# Mutating a minibinder against a Vogesella DUF1826 protein

The binder covers a surface of short helices and loops, where leucines and prolines are bordered by aspartates, glutamines and tryptophans. This surface belongs to a DUF1826 domain-containing protein from Vogesella, and the sequence shown may be one domain of it. All structures and binding effects here are computed predictions rather than laboratory measurements.

Target: MSDVVVCDDLAGLPAILQPQVQLLYWQRGLSPAIGSYLAGLAAAGQLGLGMRGQLPPGGQPHLASWPPAAGRDAAAGDLALLADLFGTLLGCPQVGWRIEVLQQAMCPRFHVDRTGMRLVCTWQGAGTEWLAEADADRHYLGTASGGLPDADSGLMRGGRVGRSAAGDVLLLKGSLWQGNAGRGAIHRSPAVACGLPRVMLALDALWGEVN

Starting binder: MSILEKIEKIEENYEEWKKQVKENSKNIYSDEELEKIFKRFLKIILKYGDLSEEEKEIIRKAL

Structure prediction before any mutation:
Amino acid sequence: MSDVVVCDDLAGLPAILQPQVQLLYWQRGLSPAIGSYLAGLAAAGQLGLGMRGQLPPGGQPHLASWPPAAGRDAAAGDLALLADLFGTLLGCPQVGWRIEVLQQAMCPRFHVDRTGMRLVCTWQGAGTEWLAEADADRHYLGTASGGLPDADSGLMRGGRVGRSAAGDVLLLKGSLWQGNAGRGAIHRSPAVACGLPRVMLALDALWGEVN
Amino acid sequence: MSILEKIEKIEENYEEWKKQVKENSKNIYSDEELEKIFKRFLKIILKYGDLSEEEKEIIRKAL
């Protein structure tokens, strides 16, 4: 499946650079220490609405801004690793990062981002869902859906939906990626289980003062 | 695809990577700076990748 690449090690990440590849799914699993950190914050009533910041590839987040609990260094280290990989892969001078704590799906309908590329990783809860090109008819994205649910609009062929697991990483090309007009990874946010918020990390390229 | 196969595609990926970075950055990097950035990615793979000694040696030769 040339538009979707699955790999089990970070050495596979460069495959996203191939023009036909729209989505790369890196199966790595979740570090138990990150799970412990989130559980500890939840137990202490300190699992908030999320955090955001930016850092250069190779940089470290400011740990003092992170609520203290066992596993904090592992969570911050994972963010730093992913930002380093993503920013180095894109060649951007800064990476914007967001940790979102979600009680409901943020973007529940299949769509394509109007960006170059985004990295997403779910630390808690269900992961981002996607459609391979063979499993979709792009005509039905957006307003052409007629307001119908994804399953009923004509968008989904054959009912196959890619699903990422907690800890796994997705690289998602958008429509503004070089040479990618009319393309991009078709994806959506999963439903959020009652009583357990989804915690996700999203990375975007920042091109500095640009201009 | 095996890790070795992925590593062997590094040269093919480098030219596409360079093209994408030049476009996204609006050509702010020299070719020397681009090579340095790409080698930094290879160093990350070497440090954090689950690699055999043979796979590590392939990456070291590219550095």
């Amino acid at each position: 499946m040339s538009d979707v690449v699955v790999c089990d090690d970070l050495a596979g990440l460069p495959a996203i650079l191939q023009p036909q590849v729209q989505l790369l799914y890196w199966q790595r699993g979740l570090s138990p220490a990150i799970g412990s950190y989130l559980a500890g914050l939840a137990a202490a009533g300190q699992l908030g609405l999320g955090m955001r910041g930016q850092l250069p590839p190779g940089g470290q987040p400011h740990l003092a801004s992170w609520p203290p609990a066992a596993g904090r260094d592992a969570a911050a280290g994972d963010l730093a690793l992913l930002a380093d990989l993503f920013g180095t892969l894109l060649g951007c001078p800064q990476v914007g990062w967001r940790i979102e704590v979600l009680q409901q799906a943020m973007c529940p309908r299949f769509h394509v981002d109007r960006t170059g590329m985004r990295l997403v990783c779910t630390w808690q809860g269900a992961g981002t869902e996607w459609l391979a090109e063979a499993d979709a008819d792009r005509h039905y994205l957006g307003t052409a859906s007629g307001g119908l649910p994804d399953a009923d609009s004509g968008l989904m062929r054959g009912g196959r939906v890619g699903r990422s697991a907690a800890g796994d990483v997705l690289l998602l090309k958008g429509s503004l990626w070089q040479g990618n007009a009319g393309r991009g990874a078709i994806h959506r946010s999963p439903a959020v289980a009652c009583g357990l918020p989804r915690v996700m990390l999203a990375l975007d390229a920042l091109w500095g003062e640009v201009n | 695809m095996s890790i070795l196969e992925k590593i062997e595609k590094i040269e093919e990926n480098y030219e596409e990577w360079k093209k994408q970075v030049k476009e996204n950055s609006k050509n702010i990097y020299s070719d020397e700076e681009l090579e340095k950035i790409f080698k930094r990615f290879l160093k990350i793979i070497l440090k954090y990748g689950d690699l055999s000694e043979e796979e590590k040696e392939i990456i070291r030769k590219a550095l």

The 63-residue binder meets the target with two helices and nearby loops. Each mutant is built from, and compared with, the best design so far, called the template.

## 1. I3->T + K6->M

The double mutant I3->T + K6->M is a better predicted binder and becomes the template. Both sites lie in the binder's first helix. I3 rests against target D9, whereas the smaller T3 only grazes D8, D9 and A11. K6 touches target G12, while M6 reaches P14 and A15. An uncharged methionine plausibly suits this nonpolar patch, though either mutation could be responsible.

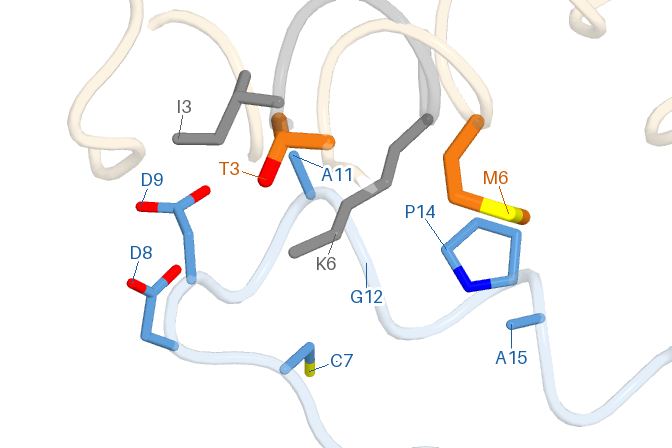
K6->M and I3->T near target D9, G12, P14 and A15, with old side chains gray, new ones orange and target residues blue. In every panel, a dashed line is a polar contact in that particular model; only those that persist from model to model count as bonds in the text.

## 2. W17->Y + N27->I

With W17->Y + N27->I, the modelled interface improves, and both mutations are kept. In the first helix, Y17 retains the tryptophan's contacts with target L17 and L89 but loses its hydrogen bonds to the target backbone. In the loop, N27 has no lasting partner, whereas I27 meets target P93, and binder K26 now touches target W207. The added nonpolar contact may account for the gain.

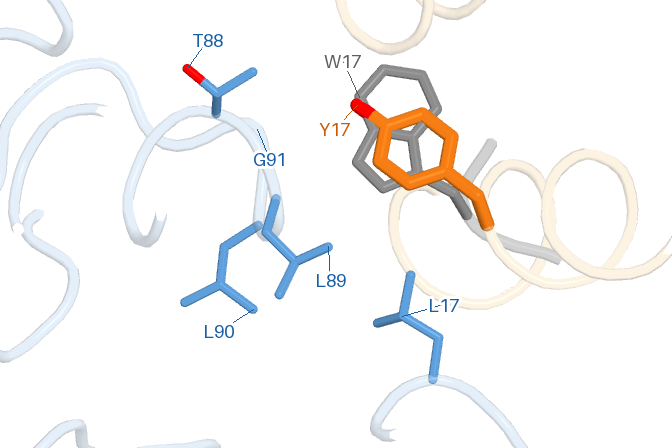
W17->Y beside target L17, T88 and L89.

## 3. M6->R + I44->Y

M6->R + I44->Y is far inferior by the score, so the template stands. In the template's model, M6 lies against target C7 and G12, and I44, in the second helix, against target L85. The mutant cannot be placed reliably, so its contacts are unknown. Arginine's charge or tyrosine's bulk may be a poor match for these sites.

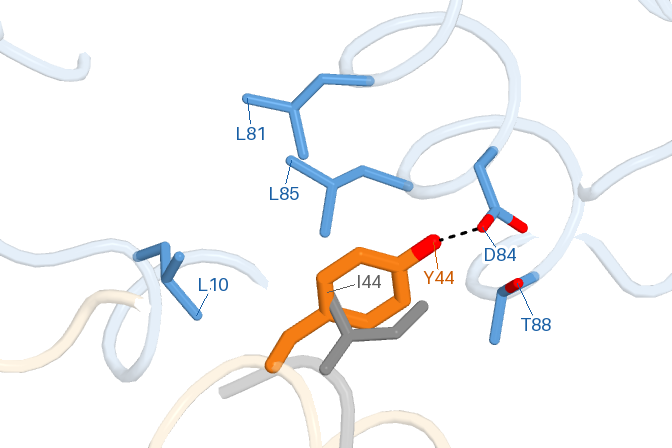
I44->Y near target L81, D84, L85 and T88.

## 4. I37->V + L51->M

The pair I37->V + L51->M is expected to hurt badly and is dropped. Valine, one carbon shorter, nearly loses the contact that I37 makes from the second helix to target T88. Loop residue L51 only brushes target D9 and A11, and M51 brushes A11 alone. Such small contact changes do not explain so large a loss.

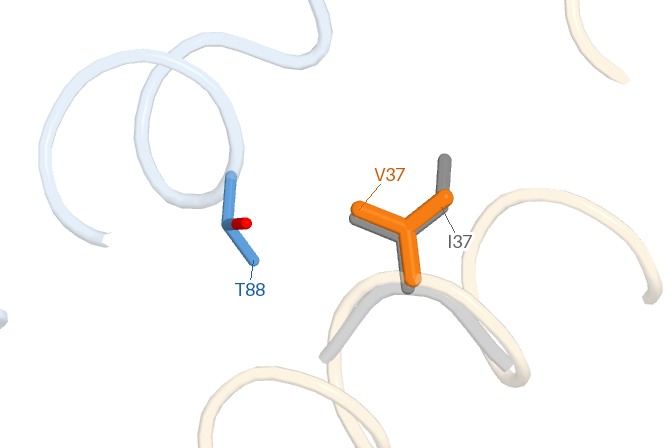
I37->V next to target T88.

## 5. F41->A + D50->P

The modelled interface deteriorates sharply with F41->A + D50->P, and neither is kept. From the second helix, F41 spans target L13, P14, L85, T88 and L89, while alanine reaches only P14. Proline, which has no backbone NH, loses the backbone hydrogen bond from loop residue D50 to target D9. The binder repositions, parting its Y17 from target L89 and its Q20 from target W177. Removing a central hydrophobic anchor is a likely cause.

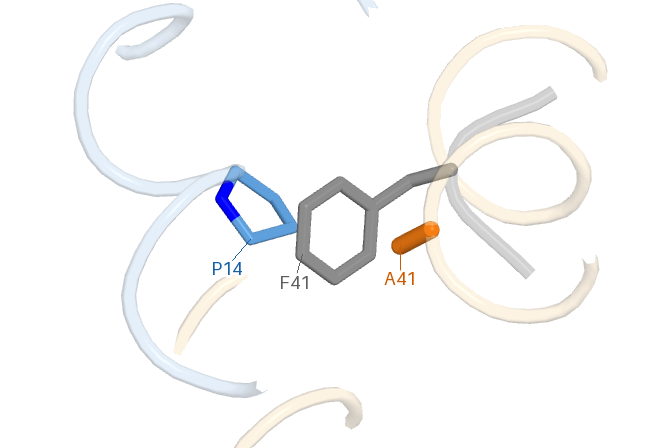
F41->A beside target P14, with the old binder overlaid on the new pose.

## 6. N13->Q + E16->K

N13->Q + E16->K gives a much poorer predicted binder, leaving the template unchanged. Both residues belong to the first helix. Q13 still touches target P14, but its hydrogen bond to Q18 now involves backbone. E16 leans on target L17 and P19, whereas K16 meets Q18. The binder settles differently and again loses its Y17 contact with target L89 and its Q20 bond to target W177. A new salt bridge from binder K47 to target D84 apparently cannot compensate.

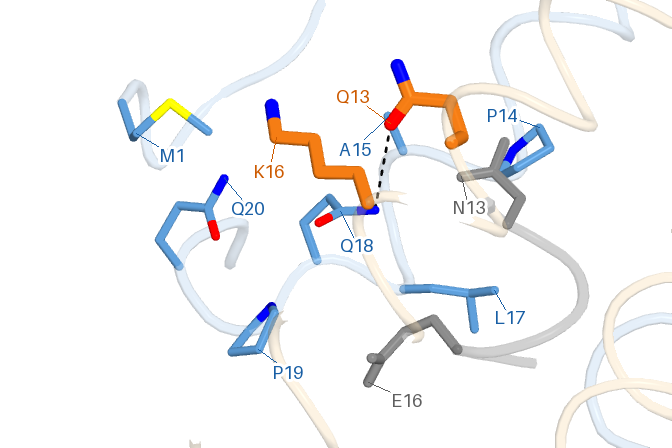
N13->Q and E16->K near target P14, L17, Q18 and P19.

## 7. E16->Y + I45->R

By the score, E16->Y + I45->R is greatly inferior and is discarded. The model finds no dependable binding arrangement. Tyrosine puts a large ring where E16 meets target L17 and P19. Arginine puts a charge where I45, in the second helix, covers target L10 and A11. Burying that charge would be costly, although the tyrosine may share the blame.

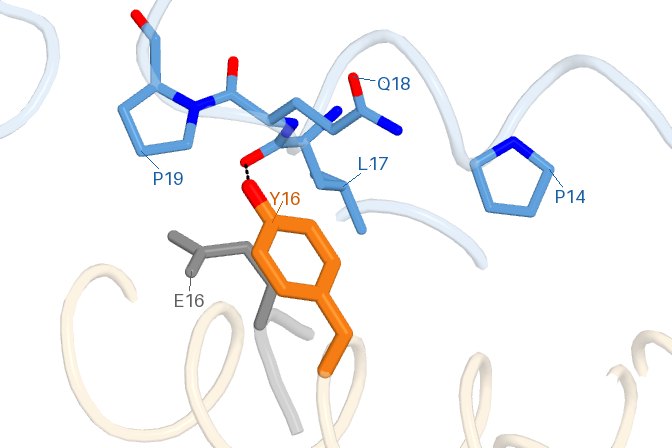
E16->Y near target P14, L17, Q18 and P19.

## 8. I7->L + Q20->I

I7->L + Q20->I is a poorer predicted binder, and the template stays. In the first helix, L7 has a weaker hold on target A11 than I7 does. I20 still touches target L17 and W177, but it lacks the amide with which Q20 hydrogen-bonds to W177. Binder N24 also lets go of target Q178. This edge of the site seems to favor polar partners.

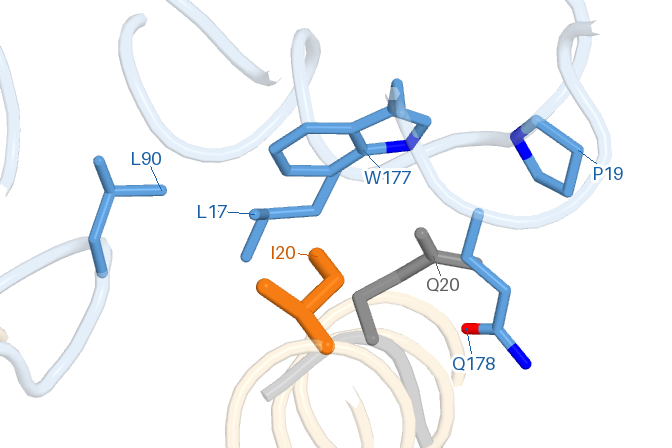
Q20->I beside target L17, W177 and Q178.

## 9. F41->R + I45->V

Combining F41->R + I45->V is expected to hurt severely, so both are set aside. No trustworthy placement emerges. Arginine would bring a charge into the leucine-rich target patch that F41 fills, and valine would offer target L10 and A11 less surface than I45 does. Together with mutant 5, this suggests that binder position 41 needs a large nonpolar side chain.

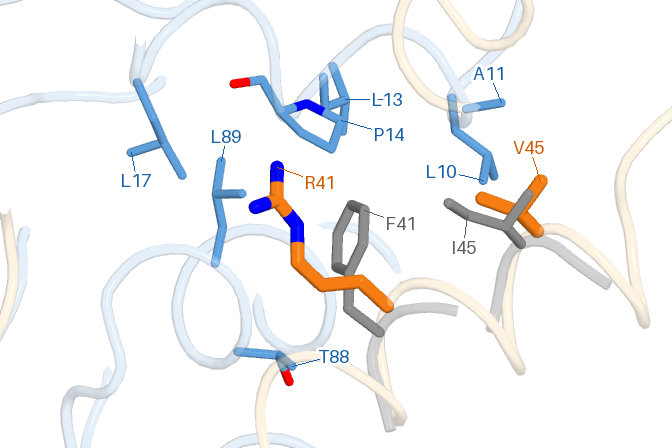
F41->R and I45->V near target L10, A11, P14 and L89, with the mutant overlaid on the earlier pose.

## 10. Y17->F + I45->L

Y17->F + I45->L is superior by the score and becomes the template. F17 keeps the contacts with target L17 and L89 without a hydroxyl, and L45 covers target L10 and A11 as isoleucine does. At target T88, binder R40 trades a hydrogen bond for side-chain packing, and binder F41 loses touch. The contacts offer no clear explanation, though leucine generally favors a helix more than isoleucine does.

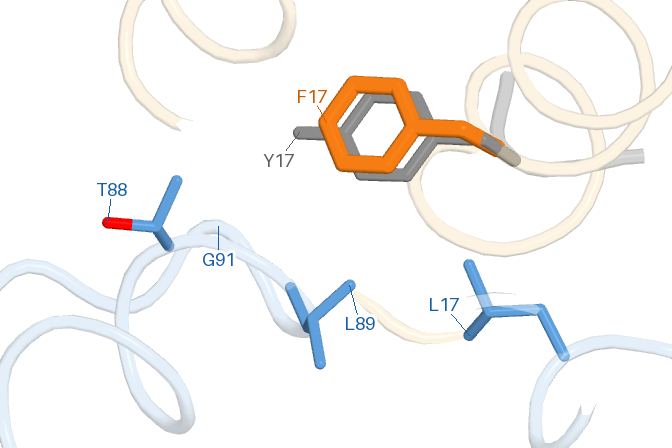
Y17->F beside target L17, T88 and L89.

## 11. E11->I + F17->Y + K43->R

The triple mutation E11->I + F17->Y + K43->R is expected to help, and all of it carries forward. Binder positions 11 and 43, in the first and second helices, have no persistent target contact before or after. The restored Y17 touches target P14 and L17 instead of L17 and L89, while binder T3 and M6 gain contacts with target D9. Since both directions of the tyrosine and phenylalanine swap accompany gains, neither ring can be declared preferable.

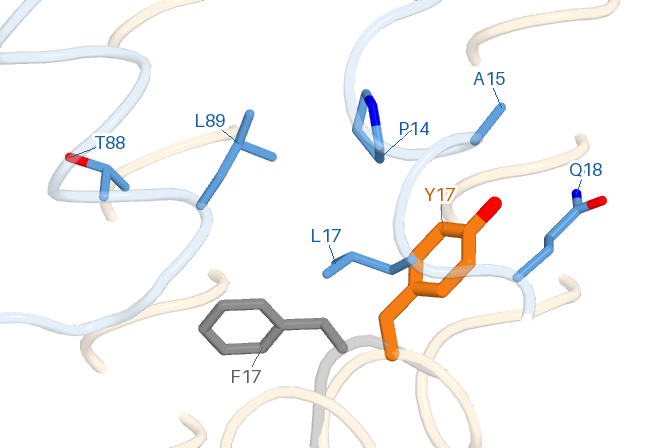
F17->Y near target P14, L17 and L89.

## 12. I44->T + G49->A

I44->T + G49->A leaves predicted binding about the same, and the template is retained. I44 contacts target D84 and T88, but the smaller threonine keeps only T88. In the loop, A49 reaches target L10, whereas glycine has no stable partner. Binder K47 and Y48 also form a salt bridge and a hydrogen bond, respectively, with target D84. Gains and losses may cancel.

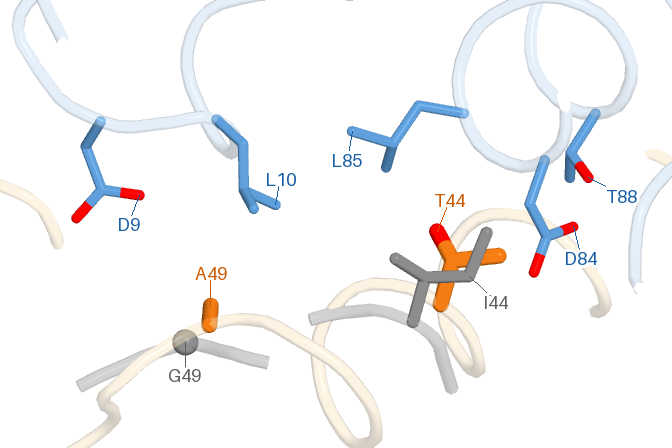
I44->T and G49->A near target L10, D84 and T88.

## 13. M6->F + R40->I

M6->F + R40->I yields a far poorer predicted binder and is rejected. Its position on the target is uncertain. In the template, R40 extends from the second helix to touch target P57, form a salt bridge with D84 and hydrogen-bond to T88. Isoleucine can supply neither polar interaction. A rigid phenylalanine may also fit poorly where flexible M6 follows target D9, A11 and G12.

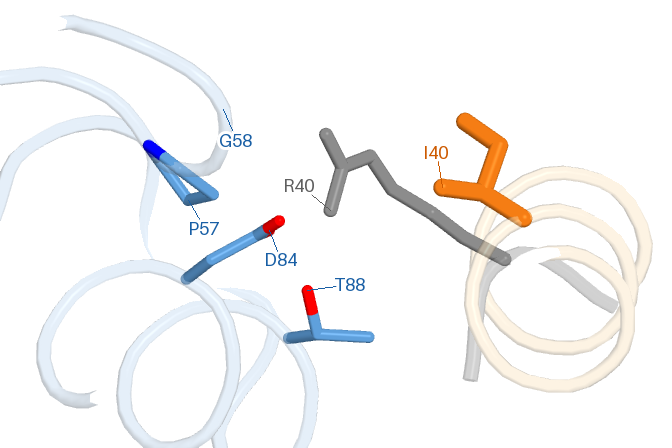
R40->I near target P57, D84 and T88, with the mutant overlaid on the earlier pose.

## 14. I7->V + L45->P

With I7->V + L45->P, the modelled interface deteriorates greatly, so the template holds. V7 loses the faint contact that I7 has with target A11. P45 scarcely reaches target L10, where leucine covers both L10 and A11, and proline probably disturbs the second helix as well. Binder K47 and Y48 again bond to target D84, without rescuing the mutant.

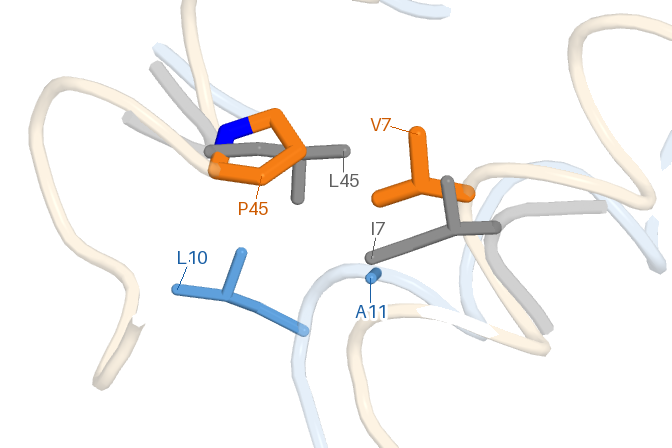
L45->P and I7->V beside target L10 and A11.

## 15. Y17->Q + Q20->L

Y17->Q + Q20->L is much inferior by the score and is not adopted. Binder Q17 hydrogen-bonds to target Q18 in place of the ring's contacts with P14 and L17. Binder L20 also turns to target Q18, giving up L17 and the hydrogen bond to W177. The binder moves, and its T3 leaves target D9. Losing the ring, the amide or both plausibly loosens the first helix.

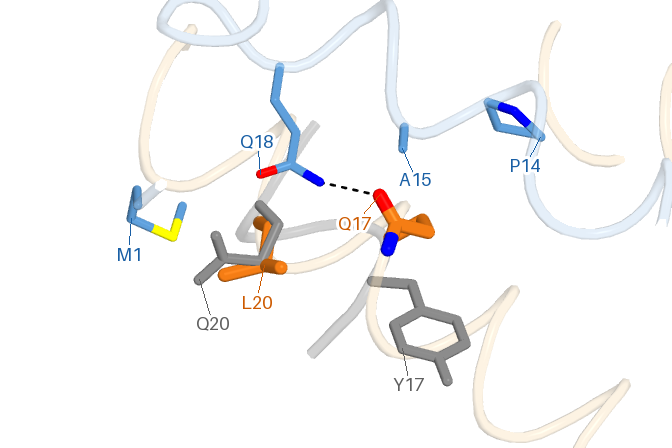
Y17->Q and Q20->L near target P14, A15 and Q18, with the old binder overlaid on the new pose.

## The final design and what the target favors

The best design overall is mutant 11, a far better predicted binder than the start, with a confidently modelled interface. It carries I3->T + K6->M + E11->I + W17->Y + N27->I + K43->R + I45->L.

Final binder: MSTLEMIEKIIENYEEYKKQVKENSKIIYSDEELEKIFKRFLRILLKYGDLSEEEKEIIRKAL

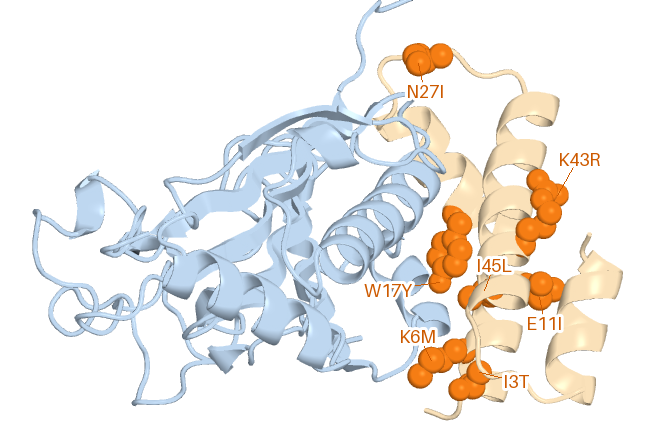
The final complex, with the target pale blue, the binder pale orange and side chains that differ from the start as orange spheres.

Every mutant combines changes, so preferences at single positions are inferences. The predictions favor a hydrophobic center: binder F41 against target P14, T88 and L89, an aromatic ring at binder position 17 beside target L17, and leucine or isoleucine at binder position 45 over target L10 and A11. Binder M6 near target G12 and binder I27 against target P93 and W207 extend this nonpolar contact.

Around that center, the predictions favor polar partners, with binder R40 at target D84 and T88, binder Q20 at target W177, and binder T3 at target D9. Binder position 44 appears to accept threonine as well as isoleucine.

They disfavor shrinking or charging binder positions 41 and 45, putting proline in the second helix, removing the ring at 17, and replacing Q20 or R40 with purely nonpolar side chains.